Engineer: The target is a DinB family protein from Flavobacteriaceae.

Target sequence: MKKHIFLLVIFVSSFAKAQDTPISAFLEKWENSKDYLVEMAEAMPEDKYDYKPTERQKTFKEQLLHIKQNMDWLSNRYFAKATLENIKVTYPTKAEVIEAMKTSFDNTATIIKTATPEDLKELVEFFAGQKTKLQILNLLQDHVTHHRGQLIVYLNLNDIKPPTYRGW

Starting minibinder: PLPPTFAGGDDEQVEKIVAYGNELIDAYKASGGTDKEIRLKITDLLYFINMMSDSFPDNKDVQEIAERLQEVIDARQ

Structure prediction before any mutation:
């Protein structure tokens, strides 16, 4: 009788621990976001990395590096509390751009993995007013999604099939 | 100085970006180009301007202040 009650308590506790947290949900989607954007970057031929739809828009290459720059900024500034050096980074080749992007996704994941649920309640000063780290965490993914959506159009305008959707 | 809250319409946001950018440039130059805390604030503003870039793609005032901000931190004193 007591064994059956003990097993039920363990079983319920295991189910509770399987539920997503904001951090675990972010990290799963973040890994998918990395693979999705890398597949998009691989799908564009190197000779089209300077393509832009209009004169006032970023090139394909500039969009990828912009996504990289933003995740490096937000993760280091607001979670690692580190000062980024003002590094003018030049990535001449498609392969170098893709490797730099992979590195930035991995570094961001490493930083976020050290955050606790309590850390997400911390308030930070942001340009849109005071925010929680949870709000900054949402912004990290939002910015990737925002620019990825634009890059789907870049691929389609060049008759390149975008990768299969995986925004989960 | 604390950054202003960037709210309101496009013209108001641009005015705040330019005003804050000029304040940071003036303060950084007054320090002889060596104040690391002001340099951090300039760097943060440049990243924020980049995040907002879709909203102001042809705004010459935003382009000019971003260029000036970049120039002062590229001088590396």
């Amino acid at each position: 009788m007591k064994k059956h009650i003990f097993l039920l308590v363990i079983f319920v506790s295991s189910f509770a621990k399987a539920q997503d947290t904001p951090i675990s949900a972010f990290l799963e989607k973040w890994e998918n976001s990395k693979d999705y954007l890398v597949e998009m970057a691989e799908a564009m031929p190197e000779d089209k990395y300077d393509y832009k739809p209009t004169e006032r828009q970023k090139t394909f290459k500039e969009q990828l590096l912009h996504i990289k720059q933003n995740m490096d900024w937000l993760s280091n500034r607001y979670f690692a509390k580190a000062t980024l050096e003002n590094i003018k980074v030049t990535y001449p080749t498609k392969a170098e751009v893709i490797e730099a992007m992979k590195t930035s996704f991995d570094n961001t994941a490493t930083i976020i993995k050290t955050a606790t649920p309590e850390d997400l309640k911390e308030l930070v000063e942001f340009f849109a007013g005071q925010k929680t780290k949870l709000q900054i965490l949402n912004l990290l993914q939002d910015h990737v999604t925002h620019h990825r959506g634009q890059l789907i159009v870049y691929l389609n305008l060049n008759d390149i099939k975008p990768p299969t959707y995986r925004g989960w | 100085p604390l950054p202003p809250t960037f709210a309101g319409g496009d013209d108001e946001q641009v005015e705040k970006i330019v005003a804050y950018g000029n304040e940071l440039i003036d303060a950084y130059k007054a320090s002889g180009g060596t104040d690391k805390e002001i340099r951090l604030k300039i760097t943060d503003l440049l990243y924020f301007i980049n995040m907002m870039s879709d909203s102001f793609p042809d705004n010459k005032d935003v382009q000019e202040i971003a260029e000036r901000l970049q120039e002062v931190i590229d001088a590396r004193q």

Analyst: Every structure and binding effect here is computed, a plausible estimate rather than a measurement.

Engineer: What does p.Gln70Met do in the binder's third helix?

Analyst: Predicted binding is about the same, so the starting design remains the parent. Gln70 only brushes the target's Asn86 and Lys88, and methionine finds no lasting contact, so there seems to be little to lose in this parent.

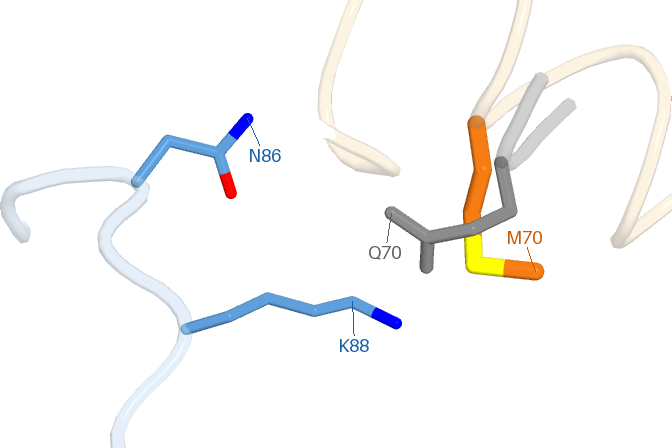
The p.Gln70Met change, with the old side chain in gray, the new one in orange, and target residues Asn86 and Lys88 in blue. Each close-up shows one of several predicted models, with close polar atoms joined by dashes; the discussion ignores those that don't recur across predictions.

Engineer: How about p.Leu2Asn + p.Asp44Ser + p.Pro57Val, at two loop positions and one in the second helix?

Analyst: Computed binding goes down, and the parent stays. The binder's helical Asp44 forms a salt bridge with target Arg77, hydrogen-bonds to Trp73 and rests against Phe127. Serine keeps only the Phe127 contact. In the binder's loops, position 2 loses a faint touch on target Glu125, while position 57 still meets target Arg56. Losing the aspartate is the likeliest cause, though this trial cannot separate the changes.

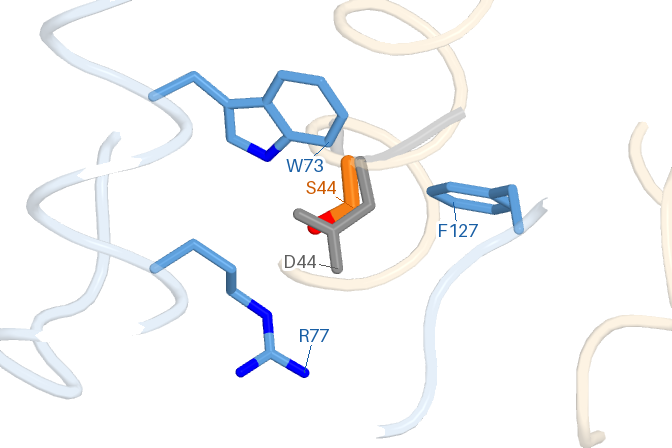
The p.Asp44Ser change beside target Trp73, Arg77 and Phe127.

Engineer: And p.Asp44Trp alone?

Analyst: It is predicted to bind worse and is dropped. Tryptophan lies against the target's Arg77 and Phe127, and binder Phe48 gains contact with target Trp73 and Phe126. However, the salt bridge and hydrogen bond at position 44 disappear. Extra packing apparently cannot replace those polar interactions.

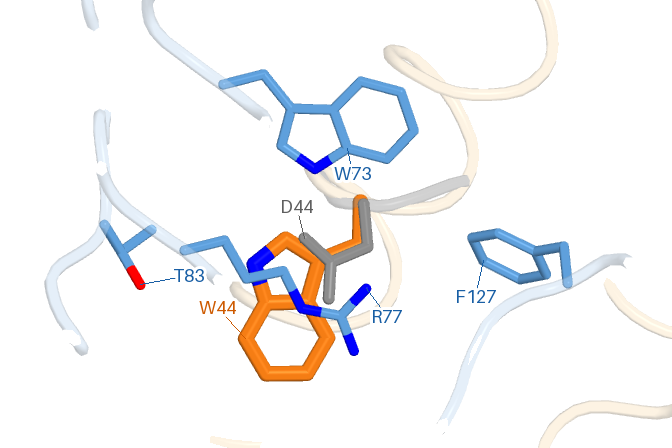
The p.Asp44Trp change with target Trp73, Arg77, Thr83 and Phe127.

Engineer: What happens with p.Phe6Met, in the binder's opening loop?

Analyst: Computed binding holds level, and the parent keeps Phe6. Both residues touch target Phe127 and make a backbone-to-backbone hydrogen bond with it. That bond needs no aromatic ring, which may explain the tolerance. Elsewhere, binder Tyr20 reaches target Phe127, and binder Asp54 trades a hydrogen bond with target His146 for a salt bridge with Lys58.

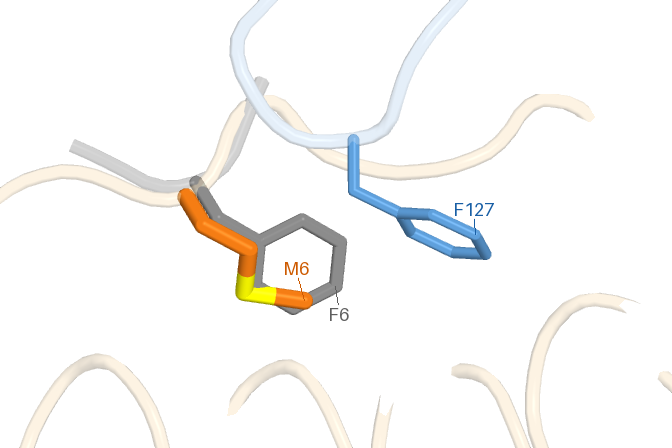
The p.Phe6Met change next to target Phe127.

Engineer: What about p.Asp44Tyr + p.Tyr47Val + p.Gln70Leu, across the second and third helices?

Analyst: Predicted binding is far weaker, and the set is discarded. The binder cannot be placed reliably, so its new contacts are unknown. The changes remove the charge that pairs with target Arg77, along with the binder's Tyr47 ring, which lies against target Gln69, Trp73 and Leu84. Both losses could matter, but no single change can be blamed.

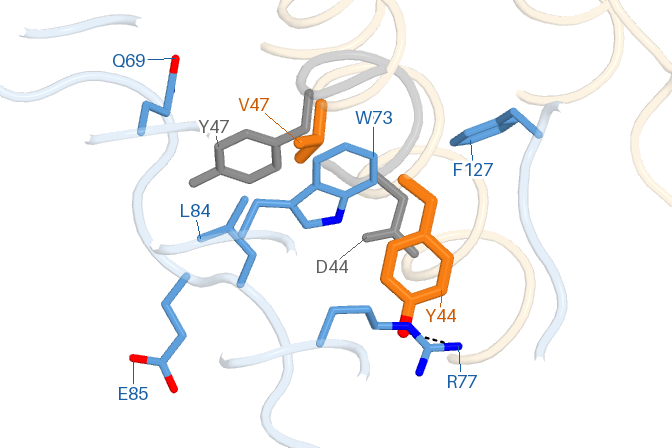
The p.Asp44Tyr + p.Tyr47Val changes with target Gln69, Trp73, Arg77, Leu84, Glu85 and Phe127.

Engineer: How does p.Thr43Val fare in the second helix?

Analyst: It is predicted to bind better and becomes the parent. Threonine has no stable partner, whereas valine settles against Glu85 and Asn86 in a target loop. Swapping a hydroxyl for a methyl keeps the branched shape and probably makes the side chain easier to bury. The binder's Arg39 and Tyr47 also gain hydrogen bonds to that loop's backbone, and its Leu46 meets target Ile87.

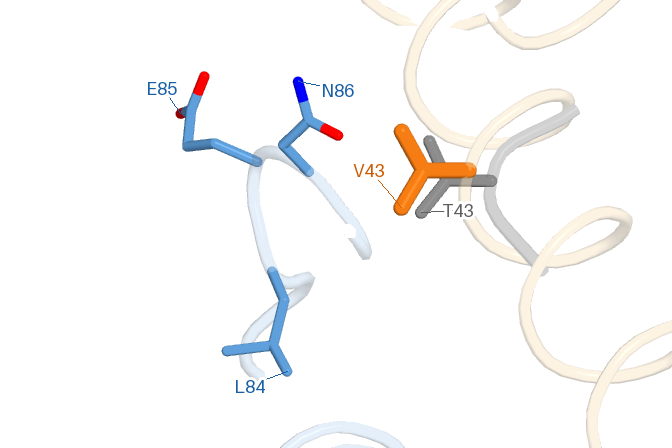
The p.Thr43Val change alongside target Leu84, Glu85 and Asn86.

Engineer: And p.Asn50Arg, further along that helix?

Analyst: That is expected to hurt, so Asn50 stays. Its short amide hydrogen-bonds to the target's His66 and Gln69 and sits against Ile87, while arginine merely leans on Gln69. The binder's Tyr47 and Asp74 also lose hydrogen bonds to target Asn86. The long, charged side chain may fit poorly here and unsettle the neighboring loop contacts.

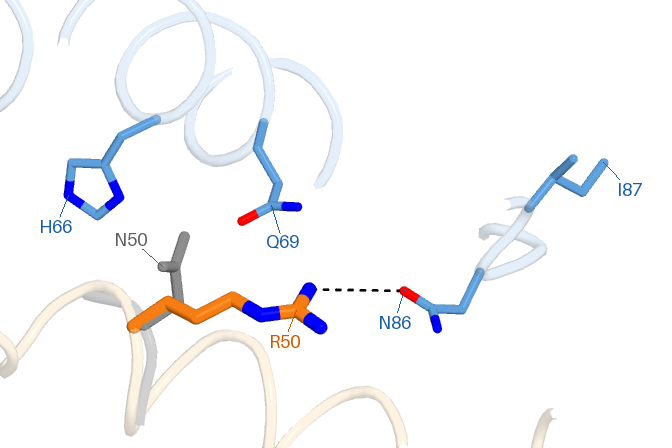
The p.Asn50Arg change among target His66, Gln69, Asn86 and Ile87.

Engineer: What does p.Leu40Gln do, earlier in the same helix?

Analyst: Computed binding goes up, and the change is carried forward. Leucine touches only target Thr83. Glutamine keeps that contact, reaches target Arg77 and hydrogen-bonds to the Leu84 backbone, which a hydrocarbon side chain cannot do. That bond plausibly contributes, although other contacts shift too. Binder Val43 gains target Leu84, binder Thr5 loses target Ala128, and binder Asp54 exchanges target His146 for a salt bridge with Lys58.

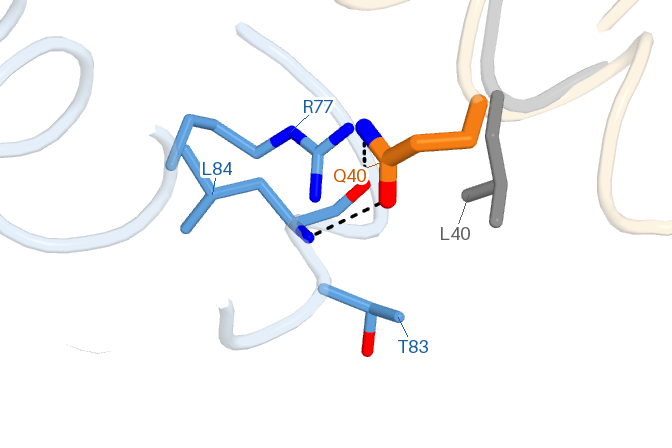
The p.Leu40Gln change near target Arg77, Thr83 and Leu84.

Engineer: What about p.Pro3Gln + p.Thr5Val + p.Phe48Tyr, in the opening loop and second helix?

Analyst: Predicted binding is stronger, and all three enter the parent. Binder Gln3 retains proline's contact with target Phe127 and adds a hydrogen bond to the Glu125 backbone. Binder Val5 touches target Gly129, as threonine does. Binder Tyr48 extends the ring's contacts from target Trp73 and Phe127 to Phe126, while binder Val43 loses target Glu85. The new bond and broader aromatic packing could both contribute, but neither is tested alone.

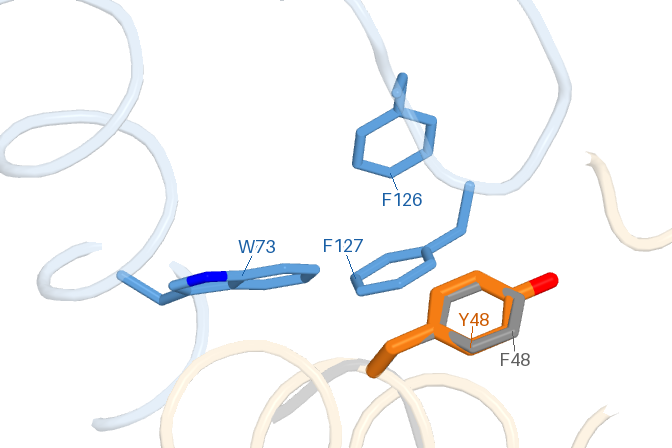
The p.Phe48Tyr change with target Trp73, Phe126 and Phe127.

Engineer: How does p.Tyr20Trp + p.Leu45Asn + p.Ile73Glu turn out, with one change in each helix?

Analyst: It is predicted to bind far worse, and the parent stands. Binder position 20 loses its glancing contact with target Phe127. Binder Asn45 still touches that ring, though a polar amide probably suits it less than leucine does, and binder Glu73 rests on target Asn86. Although binder Val5 gains target Ala128, the binder's Gln3 and Arg39 lose their bonds to the target backbone, and its Leu46 leaves target Ile87. These scattered losses cannot be assigned to one change.

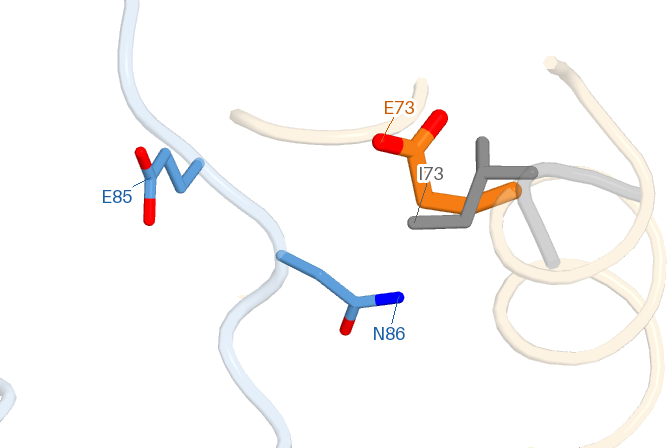
The p.Ile73Glu change beside target Glu85 and Asn86.

Engineer: And p.Met51Leu in the second helix?

Analyst: Predicted binding hardly moves, so Met51 remains. Its flexible chain reaches a hydrophobic patch formed by the target's Trp73, Leu74, Phe126 and Leu139, whereas branched leucine meets Trp73 and His143. Binder Asp54 gains a hydrogen bond to target His146, and binder Ile73 contacts target Asn86, perhaps offsetting the lost packing.

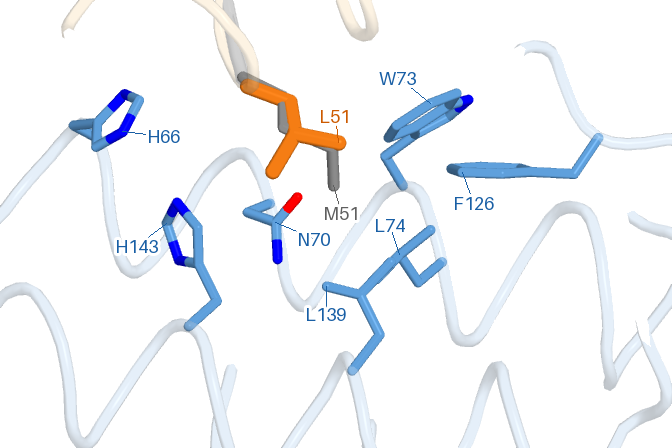
The p.Met51Leu change among target residues including Trp73, Leu74, Phe126, Leu139 and His143.

Engineer: What comes of p.Asp74Glu in the third helix?

Analyst: It is expected to make little difference, and the parent keeps Asp74. Either acid hydrogen-bonds to target Asn86 and forms a salt bridge with Lys88, so the site appears to accommodate the extra length. Binder Val43 also regains target Glu85, without evident benefit.

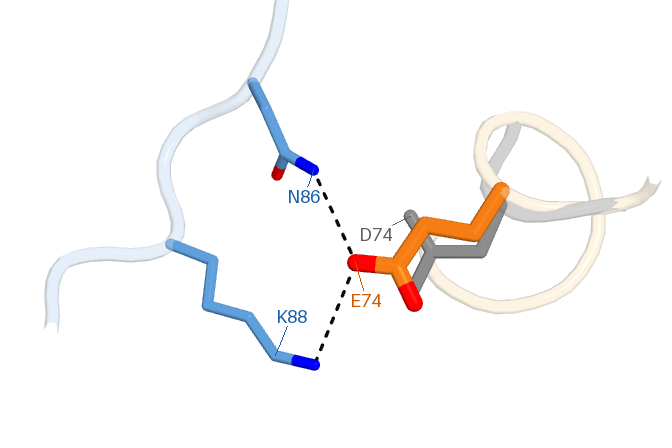
The p.Asp74Glu change with target Asn86 and Lys88.

Engineer: What does p.Gln70Met do in the current parent?

Analyst: This time computed binding goes down, and Gln70 is retained. The glutamine now hydrogen-bonds to target Asn86 and lies against Lys88, and methionine preserves only the latter contact. The binder's Val43, Asn50 and Asp74 also lose links to that target loop. A change that is neutral in the starting design seems to become costly once the amide has a partner.

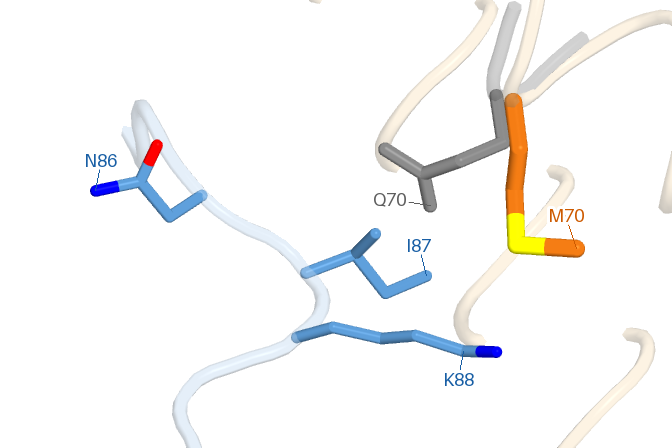
The p.Gln70Met change near target Asn86, Ile87 and Lys88.

Engineer: And p.Asp44Ser by itself?

Analyst: Predicted binding is weaker, so Asp44 stays. Serine still hydrogen-bonds to target Trp73, but loses the Arg77 salt bridge and the packing against Arg77 and Phe127. Nearby, binder Arg39 releases target Glu85 and binder Gln40 shifts from target Arg77 toward Leu84. A hydrogen bond alone seems insufficient. Every replacement tried at position 44 lacks the negative charge, which suggests that the salt bridge matters.

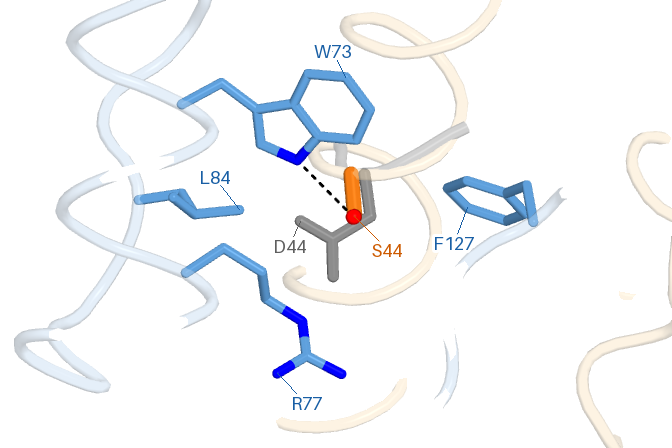
The p.Asp44Ser change with target Trp73, Arg77, Leu84 and Phe127.

Engineer: How about p.Asp54Gln, toward the end of the second helix?

Analyst: Computed binding is essentially unchanged, and the parent is kept. Aspartate's salt bridge with target Lys58 gives way to hydrogen bonds with the target's His146 and Gln150 and contact with His147. The two polar arrangements appear to be a roughly even trade.

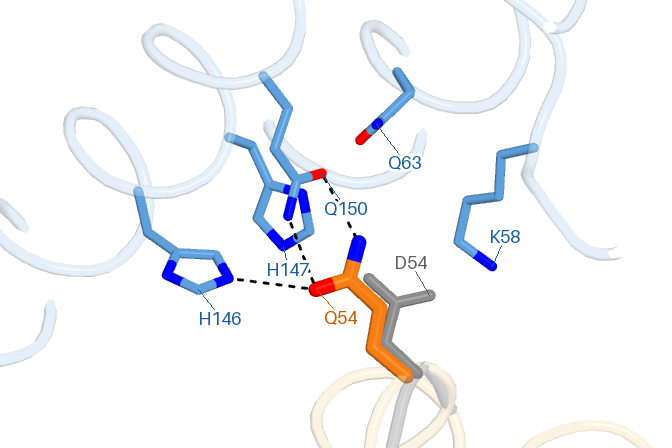
The p.Asp54Gln change among target Lys58, Gln63, His146, His147 and Gln150.

Engineer: Which design comes out best overall?

Analyst: The one carrying p.Pro3Gln + p.Thr5Val + p.Leu40Gln + p.Thr43Val + p.Phe48Tyr. It is predicted to bind far better than the start, and its interface is modelled with confidence.

Final sequence: PLQPVFAGGDDEQVEKIVAYGNELIDAYKASGGTDKEIRQKIVDLLYYINMMSDSFPDNKDVQEIAERLQEVIDARQ

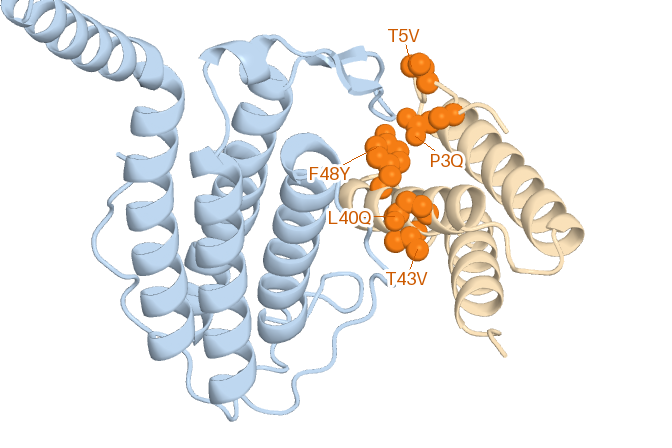
The whole final complex, with the target in pale blue, the binder in pale orange and side chains that differ from the start as orange spheres.

Engineer: So what does this target want from a binder?

Analyst: The predictions favor an interface carried by the binder's second helix. They prefer aspartate at 44 facing target Arg77 and Trp73, a compact amide at 50 for target His66 and Gln69, and a small hydrophobe at 43 with glutamine at 40 along the target loop from Thr83 to Lys88. Aromatic rings at binder positions 47 and 48 and hydrophobes at 45 and 51 cover the target's Trp73, Phe126 and Phe127, though 45, 47 and 48 are only tested in combinations.

On the flanks, the favored binder pairs its opening loop with the target backbone at Glu125 and Phe127, and offers an amide at 70 and an acid at 74 to target Asn86 and Lys88. Binder positions 6, 51, 54 and 74 tolerate the related side chains tried. The predictions argue against removing the charge at 44, putting arginine at 50, or replacing the amide at 70 with a hydrophobe once it has a hydrogen-bond partner.